Mutating a nanobody against a stingray proteinase inhibitor

The target was leukocyte cysteine proteinase inhibitor 1-like, from Hemitrygon akajei.

Target sequence: MEANRTPIWSDPKEADASVQMIADKVRDVVEKMIRATVAIYRANIYRKQDHPDMTGTMYLIKVDIGVPTNYLHMEVYVPHDSESSESILLSVVENYKSKDTLDSLV

Starting nanobody, numbered sequentially along the chain: QVQLVESGGGLVQAGGSLRLSCAASGNIPSQYNIGWYRQTPGSQRELVATILIDLRRGAGNTNYVDSVKGRFTISGDNAKNTVYLQMSSLKPEDTAVYYCNLGQYRGGPGGYDYYWGQGTQVTVSS

The predicted pose of the binder on its target:
């Protein structure tokens, strides 16, 4: 019986255009899950890791929605083999502050 | 401390249907993502479908890989903490061990565990 492997997240980095695109692809789902539409939706900080069991990359993304006491932390899975550049929202939690560290969600 | 138990696998002829169940017990969070994965010997687990559920907001979202779109449906019964995978139009290529998975945050940087069930065999004969 193999022990579960703990994923190793990268150090946090400022989001760039590619991370913003990943976040954008799940925006409609994010708004559905939080039951709100947002006027501001800007990826701020992210971490990433290769998925331990599947071909793809896991992203943790901190998203600024224009409210200092309501940042989003979200987990997004991006398959490597997808021609559609799919992004799959795995979790989203709101009500983080600007200074809150970006950790795994569940 | 979450336990997952898969059931519903078996032998079925091509074109047939099966419904898999993933029953979760223990300390289940109010927002969770359960995925169905499948694996053949010598390969990595392949994602099949996911369902994201937020019990507090009554919100959810499903995703499927292209190879099963239109044939498989993932759904949840929140009262029973159970997620289902309805598989239709089964093909021999769907033969695999099917696992359900729930990821759980343990706190702190780099802390994240997956909870896996023991798997249920699906065999599709031609």
């Amino acid at each position: 019986m193999e022990a579960n492997r703990t994923p190793i997240w990268s150090d946090p980095k400022e989001a760039d255009a590619s991370v913003q695109m990943i976040a954008d692809k799940v925006r409609d789902v994010v708004e559905k899950m939080i039951r709100a539409t947002v006027a501001i939706y800007r990826a701020n900080i992210y971490r990433k890791q290769d998925h331990p069991d599947m071909t793809g990359t896991m992203y943790l993304i901190k998203v600024d929605i224009g409210v200092p006491t309501n940042y989003l932390h979200m987990e997004v899975y991006v398959p490597h083999d997808s021609e559609s550049s799919e992004s799959i929202l795995l979790s989203v939690v709101e009500n983080y502050k600007s200074k809150d560290t970006l950790d795994s969600l569940v | 401390q979450v336990q997952l138990v898969e059931s519903g696998g078996g032998l079925v002829q091509a074109g047939g249907s099966l419904r898999l169940s993933c029953a979760a017990s223990g300390n289940i969070p109010s927002q969770y993502n359960i995925g169905w994965y499948r694996q053949t010997p010598g390969s990595q687990r392949e994602l099949v479908a996911t369902i994201l559920i937020d019990l507090r907001r009554g919100a959810g979202n499903t995703n499927y890989v292209d190879s099963v779109k239109g044939r498989f449906t993932i759904s949840g019964d929140n009262a029973k903490n159970t997620v289902y995978l309805q598989m239709s139009s089964l093909k021999p290529e769907d033969t695999a061990v099917y696992y359900c998975n729930l990821g759980q945050y343990r706190g702190g940087p780099g802390g994240y565990d997956y909870y896996w069930g023991q798997g249920t065999q699906v065999t599709v004969s031609s």

All structures and binding outcomes here were computed, and none was checked by experiment.

The first round made two mutations in the binder's CDR3 loop, Arg106Val and Asp113Val. Arg106 had no lasting contact with the target, and Asp113 only grazed its Thr6. With both in place, predicted binding was about the same, so the starting nanobody remained the working design. Neither valine settled against the target, which suggested that these side chains mattered little here.

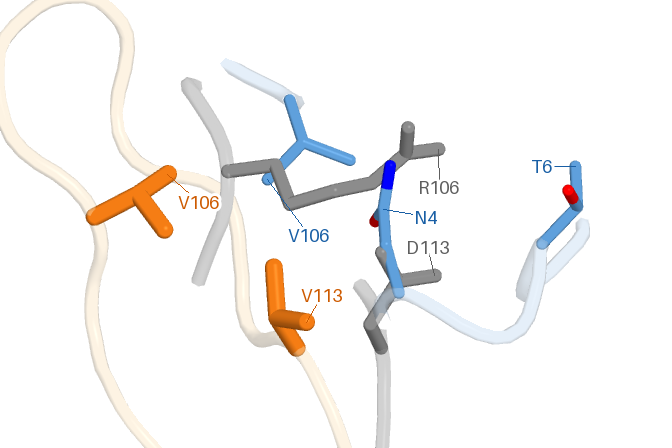
Asp113Val and Arg106Val near target Asn4, Thr6 and Val106, with old side chains in gray, new ones in orange and the target in blue. Throughout, dashed lines are the polar contacts of just the one model drawn; the text follows the consensus of the predictions, so the two can differ.

Round two paired Arg57Lys in CDR2 with Gly111Leu in CDR3. Arg57 formed a salt bridge with target Glu94, hydrogen bonds with Ile34 and Arg35, and packing contacts with Ile34 and Glu94. Gly111 brushed target Thr6 and Ser104. The variant was predicted to be better able to bind, and it became the working design. Lysine, also positively charged, kept the salt bridge and hydrogen bonds but lost the packing, while leucine only skimmed Ser104. These contacts did not explain the gain.

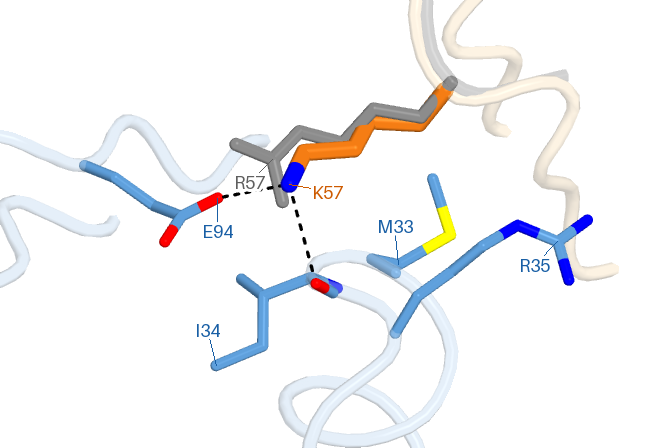
Arg57Lys beside target Met33, Ile34, Arg35 and Glu94.

Next came Gln31Leu in CDR1 and Thr50Asp in CDR2. Gln31 rested on target Ser91 and hydrogen-bonded to the backbone of Val92, while Thr50 lightly touched target Ile88. I'd call the pair a heavy loser for predicted binding, and it was dropped. No reliable bound structure emerged. Leucine's side chain cannot hydrogen-bond, and aspartate would put a charge beside a greasy residue, so either could have been responsible.

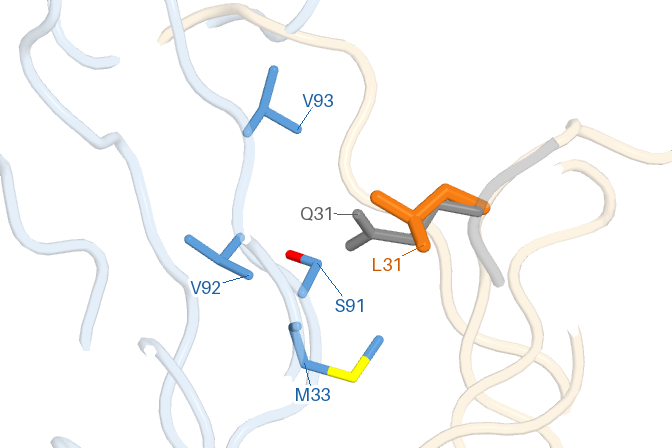
Gln31Leu laid onto the earlier pose, with target Met33, Ser91, Val92 and Val93.

Round four tried Leu52Phe in CDR2 and Gly107Leu in CDR3. Leu52 nestled against target Met33, Leu89, Leu90 and Ser91, and Gly107 just reached target Val106. Computed binding came out far weaker than for the working design, which stayed as it was. The variant could not be placed on the target with confidence. A rigid ring may have overfilled the leucine's site, or the loop may have needed glycine's flexibility.

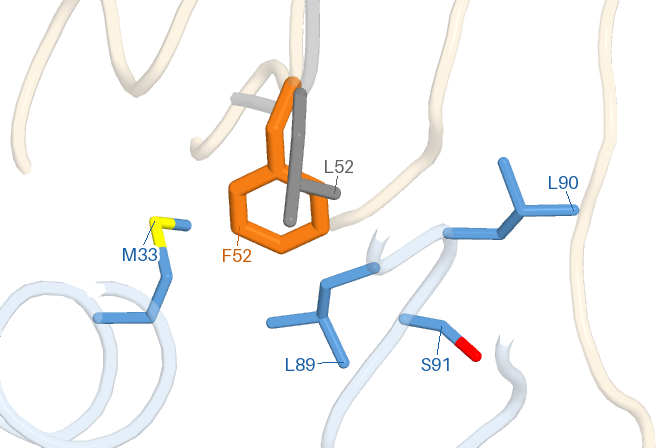
Leu52Phe laid onto the earlier pose, among target Met33, Leu89, Leu90 and Ser91.

Round five combined Asn33Tyr in CDR1 with Leu52Ile. Asn33 lay against target Leu90, which also belonged to the patch under Leu52. With these in place, predicted binding was weaker, and neither was kept. Tyr33 added packing and a hydrogen bond with target Glu75, but Ile52 lost Ser91. The binder's Gln31 and Gly58 lost hydrogen bonds, and its Ala59 came away from target Met33. The new shapes may have nudged both loops out of position.

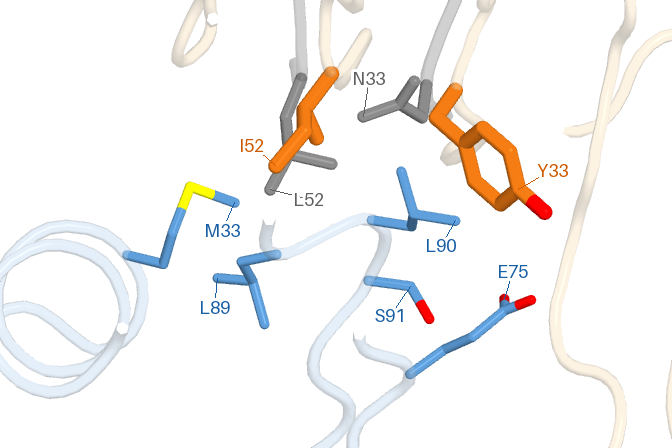
Leu52Ile and Asn33Tyr with target Met33, Glu75, Leu89, Leu90 and Ser91.

Round six made Asn33Arg and, in CDR3, Gly108Ile. Asn33 sat on target Leu90, and Gly108 made glancing contact with target Asp103. This variant was predicted to be much less able to bind and was set aside. It had no convincing bound pose. A long, charged arginine plausibly suited the spot beside Leu90 poorly, although the bulky isoleucine could also have strained its loop.

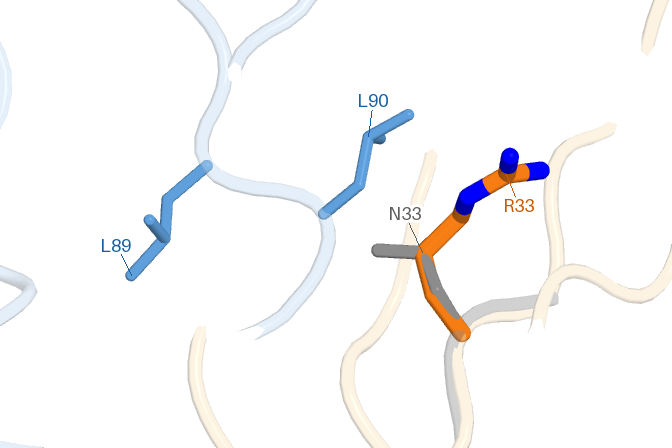
Asn33Arg laid onto the earlier pose, next to target Leu89 and Leu90.

Round seven changed CDR3 with Gly108Ala and Leu111Met. The old residues only brushed target Asp103 and Ser104, respectively. I'd call this pair neutral for predicted binding, and the working design did not change. Ala108 made no persistent contact, while Met111 leaned on target Thr6. The loop apparently had room for a small side chain at 108 and some freedom at 111.

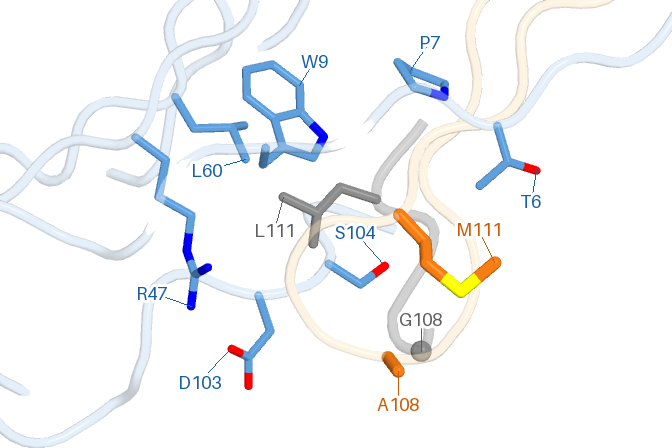
Leu111Met and Gly108Ala, with target residues including Thr6, Pro7, Asp103 and Ser104.

Round eight brought Pro29Phe in CDR1 and Gly58Asp in CDR2. Pro29 made no regular contact with the target, while the backbone of Gly58 hydrogen-bonded to target Arg35. Computed binding came out stronger, and both mutations joined the working design. Asp58 kept that bond, and Phe29 stayed clear of the target. Elsewhere, the binder's Gln44 and Arg45 gained hydrogen bonds to the backbone of target Pro52 and Asp53, and its Tyr105 packed against target Tyr96. A negative charge near Arg35 may have helped, though no salt bridge appeared, or replacing proline may have let the binder settle differently.

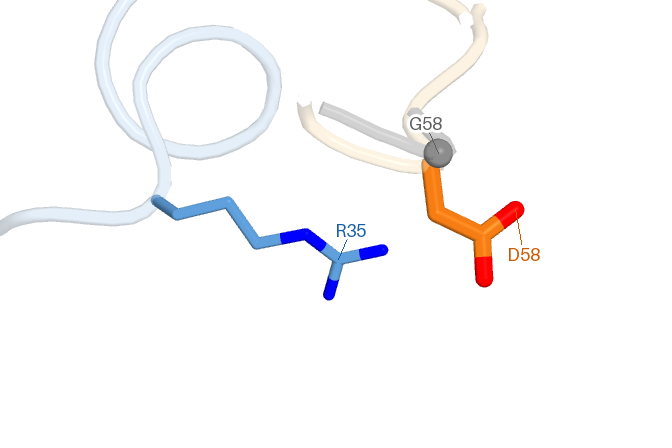
Gly58Asp next to target Arg35.

Round nine tested Thr50Arg with Leu52Phe. Thr50 lay at the edge of target Ile88 and Leu90, and Leu52 still covered Met33 and Leu89 through Ser91. With the pair in place, predicted binding was far weaker, so it was discarded. No dependable pose was found. Both charges at 50 had now accompanied steep losses, as had phenylalanine at 52 twice. That suggested a snug hydrophobic patch, though none of these mutations was tried alone.

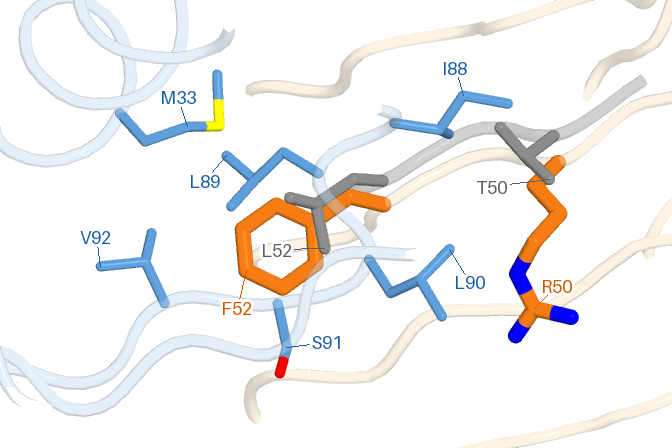
Leu52Phe and Thr50Arg facing target Met33 and Ile88 through Val92.

Round ten joined Asn33Asp to Asp54Gln in CDR2. Asn33 was now hydrogen-bonding to the backbone of target Leu90 as well as packing against it, while Asp54 grazed target Met33. The variant was expected to be far less able to bind and was not adopted. Its position on the target was uncertain. Aspartate has nearly asparagine's shape but cannot donate a side-chain hydrogen bond, a possible cause alongside its charge and the change at 54.

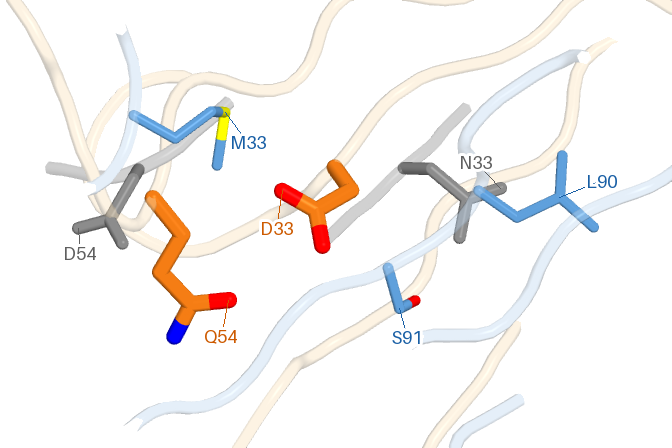
Asn33Asp and Asp54Gln near target Met33, Leu90 and Ser91.

Round eleven made Tyr105Arg and Pro109Met in CDR3. Tyr105 hydrogen-bonded to target His73 and Tyr96 and packed against Val93, Tyr96 and Asp103, which Pro109 also brushed. I'd call these a big loser for predicted binding, and they went no further. Arg105 lay on target Ser91 and Val93 without either hydrogen bond, Met109 made only faint contacts, and the binder's Asn33 lost its bond to Leu90. Losing the tyrosine's ring and hydroxyl, or the proline's stiffness, probably unsettled the loop.

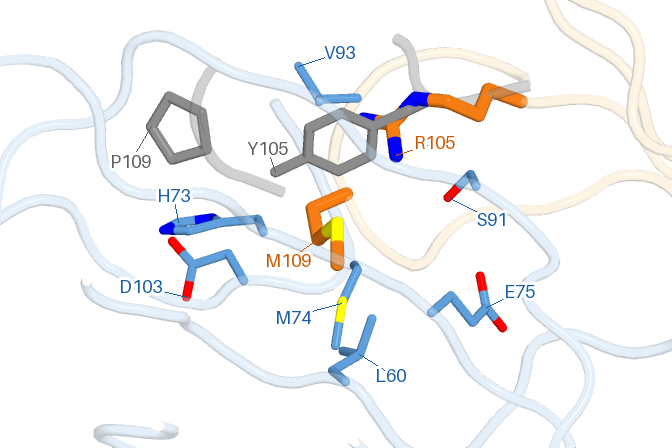
Tyr105Arg and Pro109Met, with target residues including His73, Ser91, Val93 and Asp103.

Round twelve tried Tyr112Phe and Tyr114His, also in CDR3. Both tyrosines met target Glu75, the first by packing and the second through a hydrogen bond. Computed binding came out stronger, and the pair entered the working design. Phe112 kept Glu75 and added target Leu60 and Ser91, while His114 preserved the hydrogen bond. The binder's Gln44 and Arg45 also gained contacts at target Met54 and Thr55. Shedding a hydroxyl may have let the ring at 112 sit closer to hydrophobic Leu60, but the two mutations' effects could not be separated.

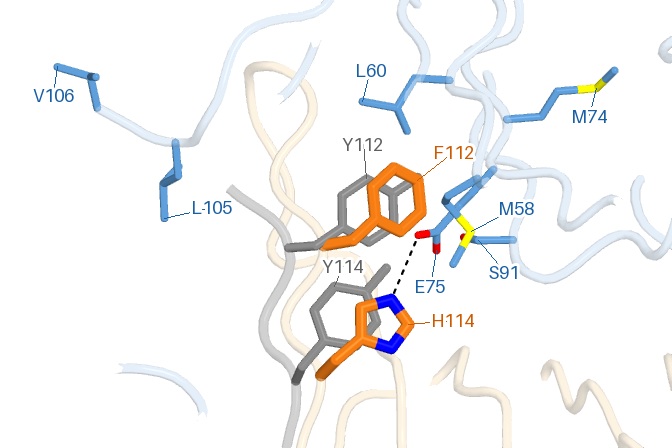
Tyr112Phe and Tyr114His, with target residues including Leu60, Glu75 and Ser91.

Round thirteen paired Gln31His with Tyr105Met. Gln31 hydrogen-bonded to target Ser91 and the backbone of Val92, while Tyr105 packed against target Val93 and Tyr96 and hydrogen-bonded to the latter. With both in place, predicted binding was weaker, and the working design stood. His31 only skimmed the target. Met105 lay against His73, Ser91 and Val93 but left Tyr96, and the binder's Asn33 again lost its hydrogen bond. Packing seemed a poor substitute for these polar links.

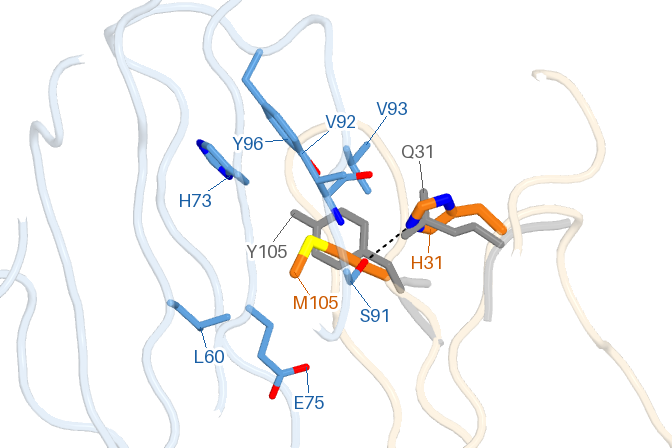
Tyr105Met and Gln31His, with target residues including His73, Ser91, Val92, Val93 and Tyr96.

Round fourteen made Lys57Ser and Tyr105Phe. Lys57 held target Ile34, Arg35 and Glu94, and Tyr105 held Val93 and Tyr96. The variant was predicted to be much less able to bind and was left behind. Short, uncharged Ser57 lost the salt bridge and hydrogen bonds, and the binder's Asp58 and Asn61 lost bonds nearby. Phe105 kept the packing but had no hydroxyl to bond with Tyr96. The wider disruption lay around 57, though both changes may have contributed.

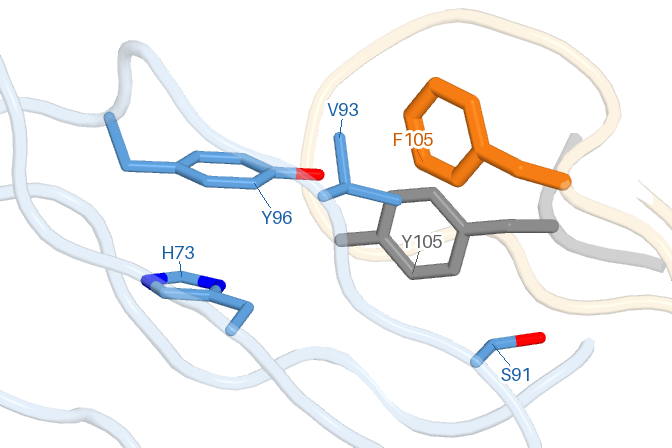
Tyr105Phe with target His73, Ser91, Val93 and Tyr96.

Round fifteen combined Gly107Tyr and His114Val. Gly107 lightly touched target Leu105, and His114 hydrogen-bonded to target Glu75. I'd call the combination a major loser for predicted binding, and it was not retained. Tyr107 found target Val93 and Asn95, but Val114 could not bond to Glu75, and the binder's Phe112 slipped off Leu60 and Ser91. The missing bond, or bulk in place of glycine, may have shifted CDR3.

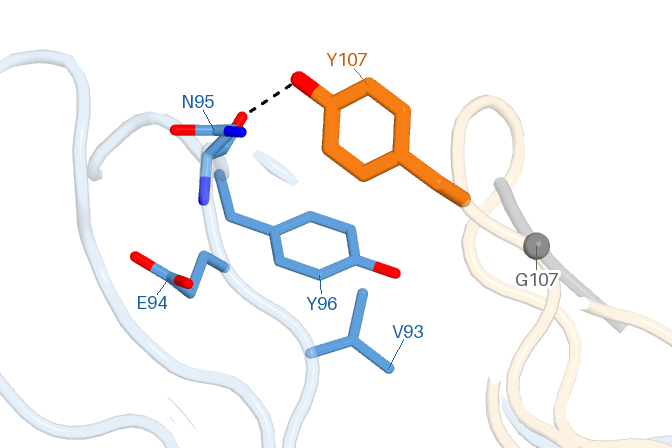
Gly107Tyr beside target Val93, Glu94, Asn95 and Tyr96.

Round sixteen tested Asn33Asp with Gly108Lys. Asn33 packed against and hydrogen-bonded to target Leu90, and the backbone of Gly108 now bonded to target Tyr96. Computed binding came out far weaker, and the working design was unchanged. Again no trustworthy pose emerged. Aspartate at 33 had now featured in two large losses, and position 108, which earlier tolerated alanine, may have lacked room for lysine.

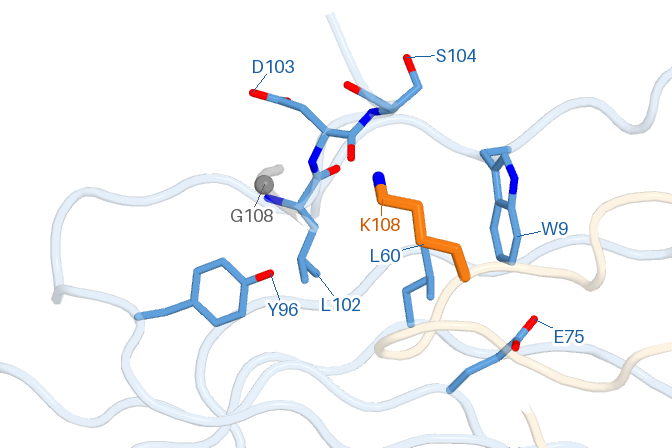
Gly108Lys laid onto the earlier pose, with target residues including Tyr96, Asp103 and Ser104.

The best design was the one from round twelve, carrying Pro29Phe, Arg57Lys, Gly58Asp, Gly111Leu, Tyr112Phe and Tyr114His. It had a confidently modelled interface and was predicted to bind far better than the starting nanobody.

Final sequence: QVQLVESGGGLVQAGGSLRLSCAASGNIFSQYNIGWYRQTPGSQRELVATILIDLRKDAGNTNYVDSVKGRFTISGDNAKNTVYLQMSSLKPEDTAVYYCNLGQYRGGPGLFDHYWGQGTQVTVSS

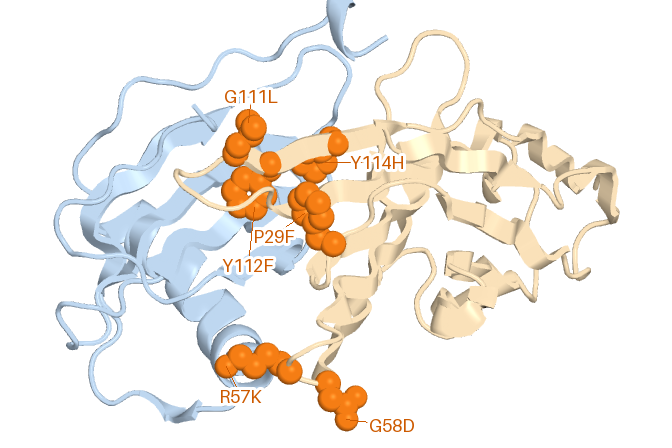
The final complex, with the target in pale blue, the binder in pale orange and the mutated side chains as orange spheres.

The predictions favored a binder that fitted closely along the target's strand from Ile88 to Val93. That meant leucine at binder position 52, uncharged threonine at 50, and the amides of Gln31 and Asn33 bonding to the target's backbone. They also favored a long, positive side chain at 57 for target Glu94, tyrosine at 105 for target Tyr96, phenylalanine at 112 against target Leu60, and a hydrogen-bonding residue such as histidine at 114 for target Glu75. The framework's Gln44 and Arg45, never mutated, gripped the target's loop from Pro52 to Thr55.

Since mutations always came in pairs, the warnings apply with some caution. The predictions argued against charges at binder positions 33 and 50, a ring at 52, large residues at 107 and 108, and side chains that gave up the polar contacts at 31, 57, 105 or 114.